The target is a DUF4248 domain-containing protein from Runella.

Target sequence: MITDEKFVIKSYGKSELAALYGWHMKTLKRKMLYYGLEWPSDNVFTPKQVAQIVEKLGIPFSLFED

Starting nanobody, numbered sequentially: QVQLQESGGGLVQAGGSLRLSCAASGRDSLINSMGWYRQAPGKERELVATITKHGNTKYADSVRGRFTIARDNAKNTVYLQMNSLNPEDTAVYYCNAKALDLLSGTIYSYWGQGTQVTVSS

This is the structural model for those sequences.
């Protein structure tokens, strides 16, 4: 069974991506560092960085709520 | 395409334990997250626990400290160890797997057929 939801792998701002998880940026940073992901100096994540984040932390939780 | 096979449900007395298993097959290399949802009669289906292939977990508040999710990546199998069961845990438990197609951004959600867990008082 397949749901037809979308999450585009693209550049996201740090706070923008944290909001998709329902987190403050500090929480996103803590989770990323815990799993060995680098917290970049730029205010945005590249698409490659976003893919790495989703692989470790899972699909953003807001997408499960509709 | 991913197929999910659940096992381990049944009847147990309050305070007891059960271990659920869910094995994924097919195109399972694309799976981002696996986990368990449950639905009791007359209630909405709710998240119980999820785990990514790299071990990030999330639990419902109602099961924290009593249930543990674990994943065997070599077998693409997740386990839910359920301890200190009480009658409110009675529900059909559904295995779920989510995959993200990086090119299209589509989230594919795969469900098992469900396994009944019944906790008697």
């Amino acid at each position: 069974m397949i749901t037809d939801e979308k999450f585009v792998i693209k550049s996201y701002g740090k706070s923008e991506l944290a909001a998709l998880y329902g987190w403050h940026m500090k929480t996103l940073k803590r989770k990323m560092l815990y799993y060995g992901l680098e917290w970049p100096s730029d205010n945005v994540f590249t698409p490659k960085q976003v893919a790495q984040i989703v692989e470790k932390l899972g699909i953003p939780f807001s997408l499960f709520e509709d | 395409q991913v197929q999910l096979q659940e096992s381990g449900g049944g009847l147990v007395q309050a305070g007891g334990s059960l271990r659920l298993s869910c094995a994924a097959s097919g195109r399972d290399s694309l799976i981002n997250s696996m986990g368990w949802y449950r639905q009791a009669p007359g209630k909405e289906r709710e998240l119980v626990a999820t785990i990514t292939k790299h071990g990030n977990t999330k639990y419902a508040d109602s099961v924290r400290g009593r249930f543990t999710i674990a994943r065997d990546n070599a077998k693409n199998t997740v386990y839910l160890q359920m301890n200190s069961l009480n009658p409110e845990d009675t529900a059909v438990y559904y295995c779920n797997a989510k995959a993200l197609d990086l090119l299209s951004g589509t989230i594919y959600s795969y469900w098992g057929q469900g396994t009944q867990v019944t906790v008697s008082s």

All structures and binding outcomes here are computational predictions, and none has been measured.

The first variant changes L to E at position 103, in the binder's CDR3. The starting nanobody has no reliable pose, so the leucine's contacts are unknown. The predicted verdict is a greatly improved binder, and this becomes the working design. E103 makes no lasting contact with the target, so contacts don't explain the gain, though glutamate may suit an exposed position better than leucine.

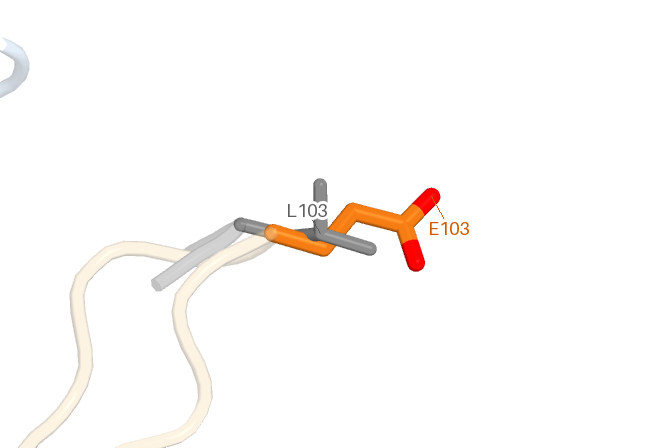
L to E at 103, with the old binder overlaid on the new pose, the old side chain gray and the new orange; target residues, otherwise blue, are too distant to appear. Dashes in these pictures mark polar contacts in a single prediction; the text counts only contacts that most of the models share.

Next come H to L at position 54, I to L at 107 and Y to D at 108. In CDR2, H54 touches target Y35 and L57 and hydrogen-bonds to the K56 backbone. In CDR3, I107 pairs backbones with target F7 and nestles against I9, I59 and F64, while Y108 rests on target K6. The variant is predicted to lose much of its affinity and is dropped. No reliable pose remains, and the three edits can't be judged separately.

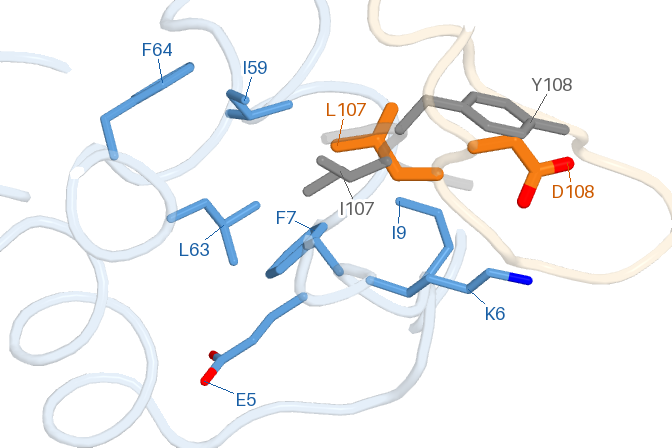
I to L at 107 and Y to D at 108, near target K6, F7, I9, I59 and F64.

Changing only I to V at position 107 removes one methyl group from the side chain facing target I9, I59 and F64. After this edit, computed affinity is far lower, so isoleucine stays. The model can no longer place the binder with confidence, which suggests that this hydrophobic patch needs isoleucine's full bulk.

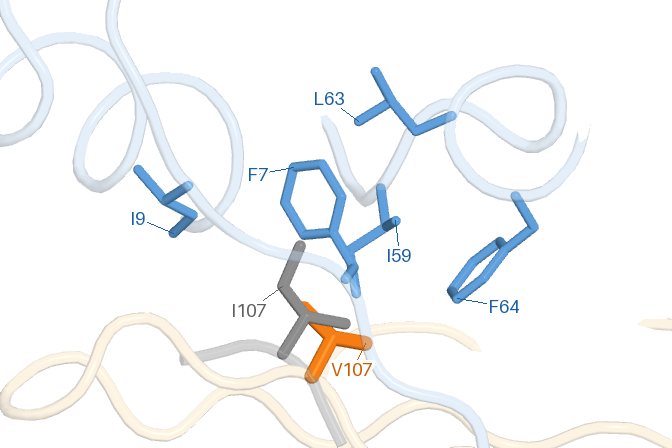
I to V at 107, near target I9, I59 and F64.

Another CDR3 variant combines N to K at position 96, L to I at 100 and T to I at 106. The old residues touch target F61, E55 and K6, respectively. With these edits, binding is expected to weaken sharply, and the working design stands. There is no dependable pose to show which edit is responsible.

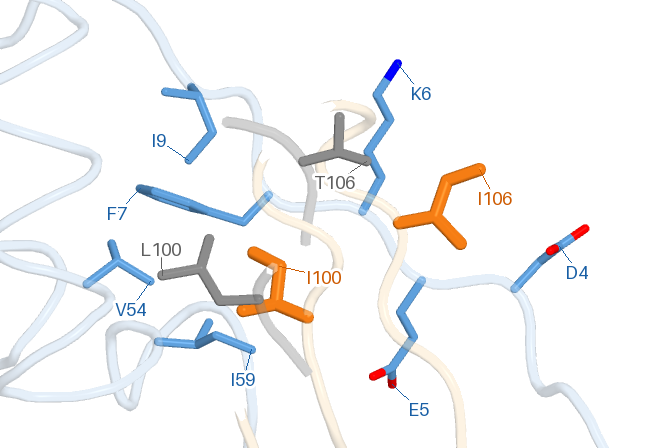
L to I at 100 and T to I at 106, near target K6, V54 and I59.

Now K to R at position 98 and L to F at 102 accompany I to V at 107. Binder K98 lies against target I59, F61 and F64, L102 against target A51, Q52 and E55, and I107 against its hydrophobic patch. Affinity is estimated to be far below that of the working design, and the edits are discarded. The pose is unresolved. Valine alone was enough for a large loss, so this says little about the other two edits.

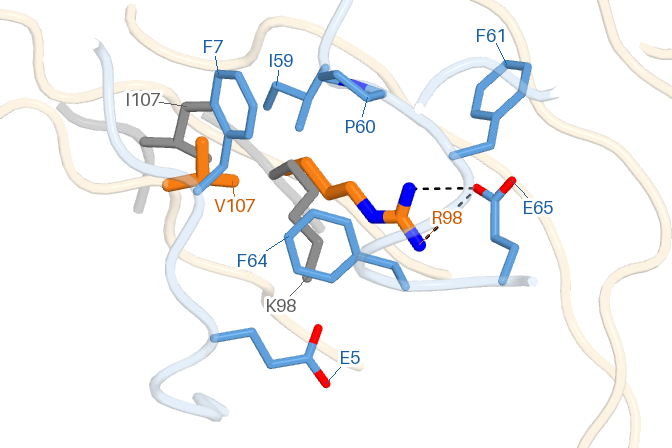
I to V at 107 and K to R at 98, near target I59, F61 and F64.

The next edits are S to F at position 33, L to P at 102 and T to V at 106. In CDR1, S33 hydrogen-bonds to the target's I59 backbone and touches I59 and F61. L102 meets target A51, Q52 and E55, and T106 meets target K6. When these edits enter the working design, modelled binding is greatly weakened, so they are undone. No convincing pose emerges. Phenylalanine might crowd its site, or proline might distort CDR3, but neither is tested alone.

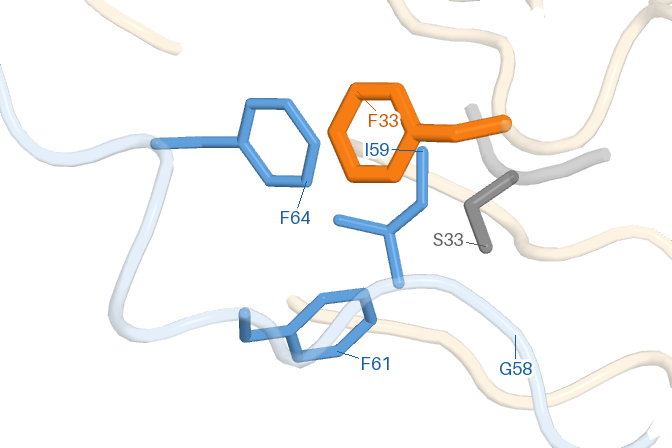
S to F at 33, near target G58, I59 and F61.

A different trio is S to D at position 33, G to L at 105 and T to I at 106. S33 sits against target I59 and F61, G105 pairs backbones with target I9, and T106 touches target K6. The predicted verdict is an improved binder, and all three edits join the working design.

D33 keeps the hydrogen bond to target I59 but leaves F61. L105 keeps its backbone pairing and adds packing against target I9, P47 and K48, while I106 reaches target V8 as well as K6. The added nonpolar contact plausibly helps, though no single edit can take the credit.

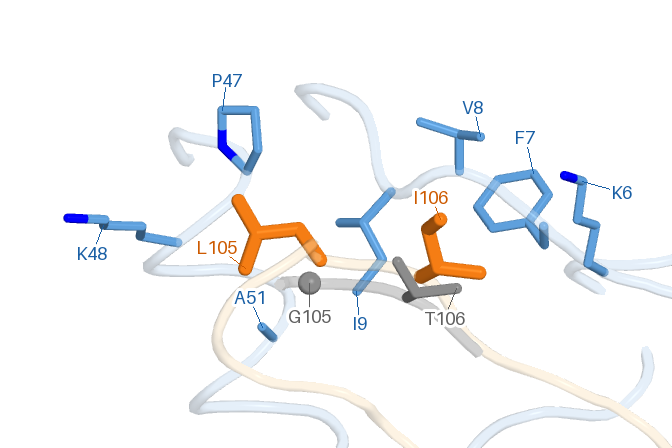
G to L at 105 and T to I at 106, near target K6, V8, I9, P47 and K48.

In CDR1, N to Y at position 32 replaces a residue that now only grazes target E55 and I59. This variant loses a great deal of predicted affinity and is set aside. Y32 settles against target V54, E55 and I59, but the pose shifts, separating binder Y37 from target F61 and binder R45 from target I2. The local gain may come at the expense of those framework contacts.

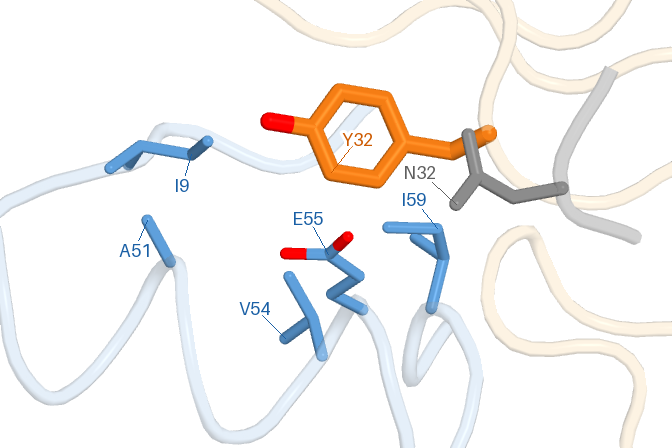
N to Y at 32, near target V54, E55 and I59.

Y to R at position 108 replaces the ring resting on target K6. Afterward, computed affinity is much lower, so tyrosine stays. R108 merely brushes target D4, and binder H54 loses its hydrogen bond to the target's E55 backbone. An aromatic ring probably suits the lysine's hydrocarbon stem better than another positive side chain does.

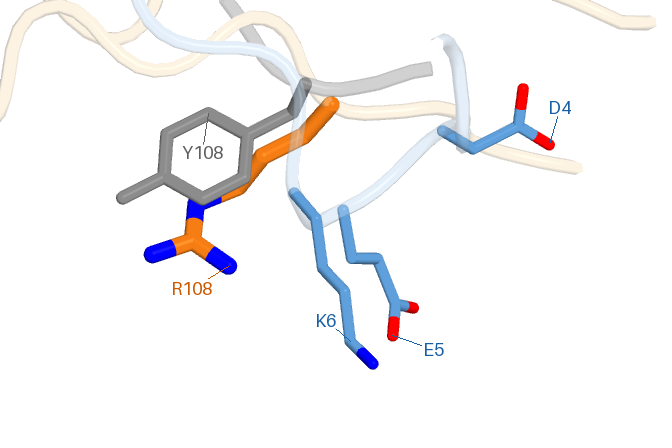
Y to R at 108, near target D4, E5 and K6.

The next variant pairs S to F at position 29 with N to Y at 32. S29 has no persistent target contact, and N32 skims target E55 and I59. Binding is expected to strengthen, and both edits are carried forward.

Neither new ring holds a steady contact with the target, yet binder D33, L47 and T50 all gain contact with target F61. Since Y32 alone fared poorly, F29 makes the difference in this pairing. It may reshape CDR1, but the contacts don't establish how it acts.

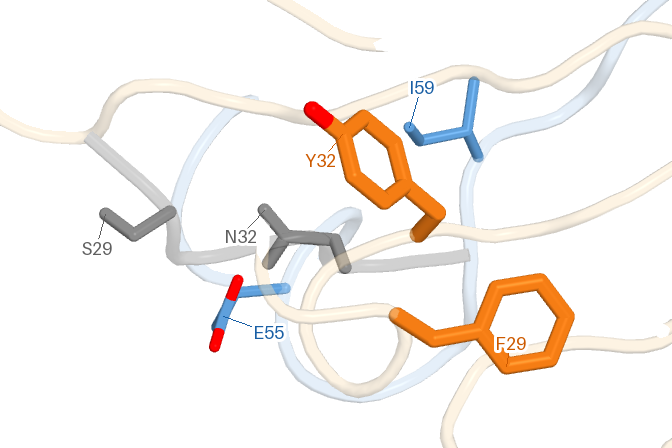
S to F at 29 and N to Y at 32, with target E55 and I59.

Back in CDR3, the edits are I to N at position 106, I to L at 107 and S to A at 109. I106 touches target K6 and V8, and I107 meets target I9, I59 and F64. S109 pairs backbones with target E5 and touches E5 and F64. Estimated affinity falls far below that of the working design, which is retained. The pose becomes uncertain. Both variants containing L107 fare badly, hinting that shape matters there, although each carries other edits.

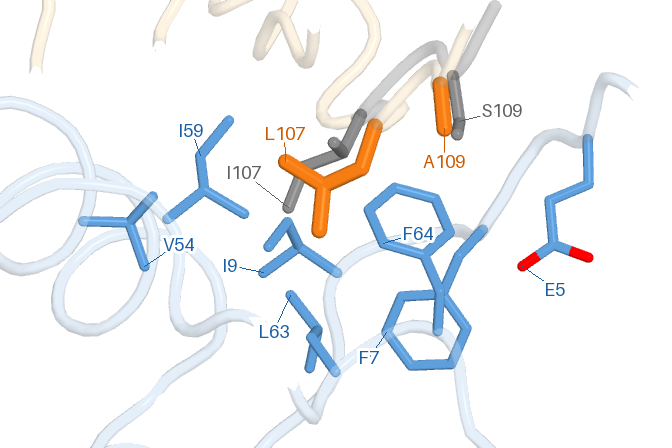
I to L at 107 and S to A at 109, near target E5, F7, I59 and F64.

D to Y at position 33 comes with I to M at 106. D33 contacts target I59 and F61, and I106 contacts target K6 and V8. Introducing the pair greatly weakens modelled binding, and neither is kept. With no trustworthy pose, crowding at 33 is only a guess, though it fits the earlier phenylalanine variant there.

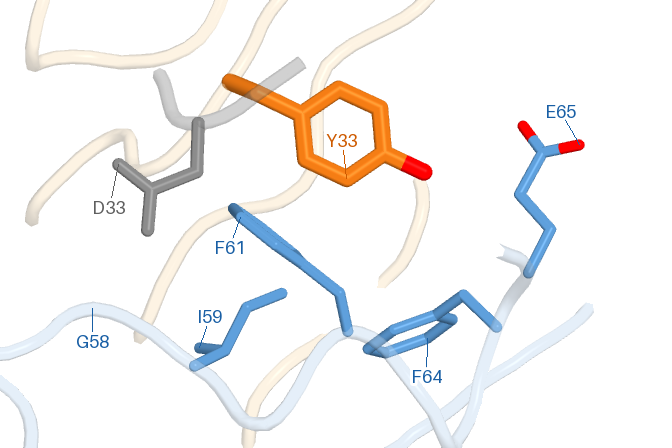
D to Y at 33, near target I59, F61 and F64.

In CDR2, T to F at position 50 enlarges a residue that touches target F61. The predicted verdict is a badly impaired binder, so threonine stays. F50 only grazes target I59, and binder D33 and K98 both lose target F61. The ring is probably too large to share this space.

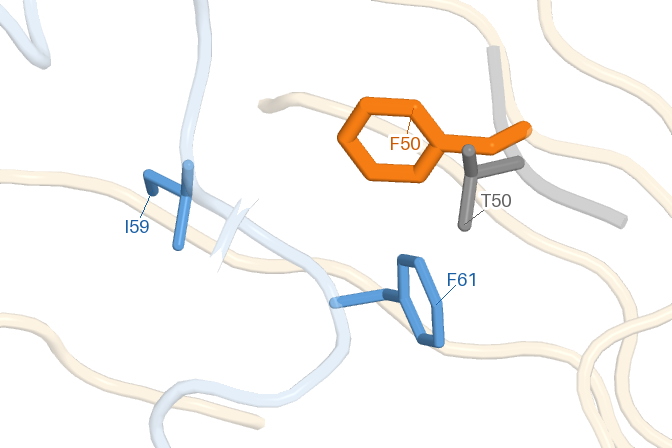
T to F at 50, near target I59 and F61.

Another variant changes T to I at position 50 and Y to L at 110, where the old residues touch target F61 and D4, respectively. It is predicted to lose substantial affinity and is dropped. Both new residues keep those partners, while binder D33 loses its packing against target I59. So small a change in contacts doesn't readily explain the loss.

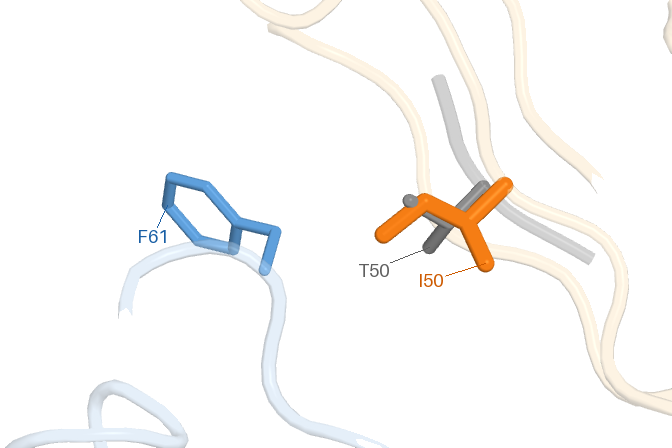
T to I at 50, beside target F61.

D to L at position 33 is then combined with I to T at 106. D33 hydrogen-bonds to target I59 and touches F61, while I106 spans target K6 and V8. After these edits, computed affinity is far lower, and the working design is unchanged. L33 has no stable contact, T106 no longer reaches target V8, and binder K53 loses its salt bridge to target E55. Either edit could contribute, since leucine's side chain can't hydrogen-bond and threonine offers less nonpolar surface.

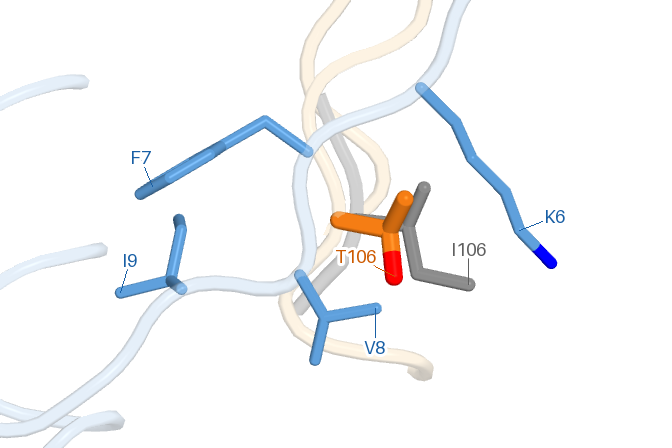
I to T at 106, near target K6 and V8.

L to Q at position 100 makes a CDR3 residue polar where it lies against target A51, V54 and E55. Binding is expected to weaken greatly, so leucine stays. Q100 hydrogen-bonds to target E55 and the A51 backbone, but binder L102 and L105 lose their packing against target E55 and K48, respectively. The new bonds probably don't repay the cost of burying an amide and loosening its neighbors.

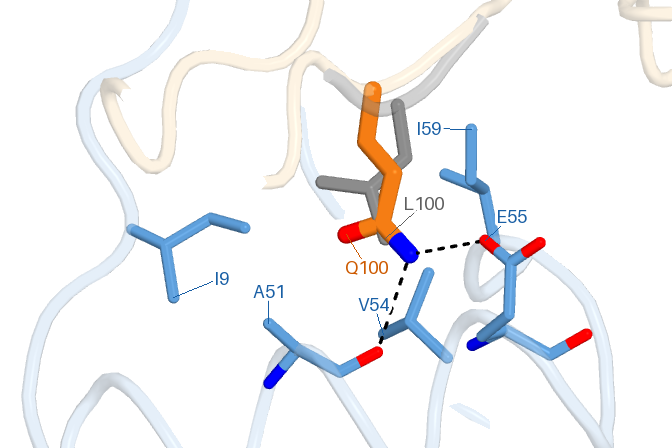
L to Q at 100, near target A51, V54 and E55.

The best design overall carries F29, Y32, D33, E103, L105 and I106. It has a confidently modelled interface and is predicted to bind far better than the start.

Final sequence: QVQLQESGGGLVQAGGSLRLSCAASGRDFLIYDMGWYRQAPGKERELVATITKHGNTKYADSVRGRFTIARDNAKNTVYLQMNSLNPEDTAVYYCNAKALDLESLIIYSYWGQGTQVTVSS

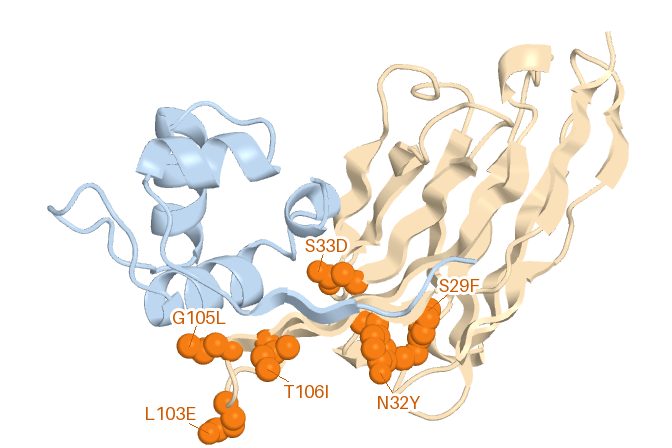
The final complex, with the target pale blue, the binder pale orange and side chains that differ from the start as orange spheres.

The predictions favor a CDR3 that runs along the target's strand, with binder positions 105, 107 and 109 pairing backbones with target I9, F7 and E5. Isoleucine at 107 and tyrosine at 108 are preferred for side-chain packing, as is leucine at 100 against the target's helix. Hydrophobic L105 and I106 are favored as a set with D33.

Around target I59 and F61, the predictions favor compact polar side chains at binder positions 33 and 50, alongside packing from binder Y37, L47 and K98. Away from direct contact, they favor E103 and the pairing of F29 with Y32. They argue against trimming I107, putting large rings at 33 or 50, placing a charge at 108, adding Y32 alone, or trading the nonpolar packing of L100 for hydrogen bonds.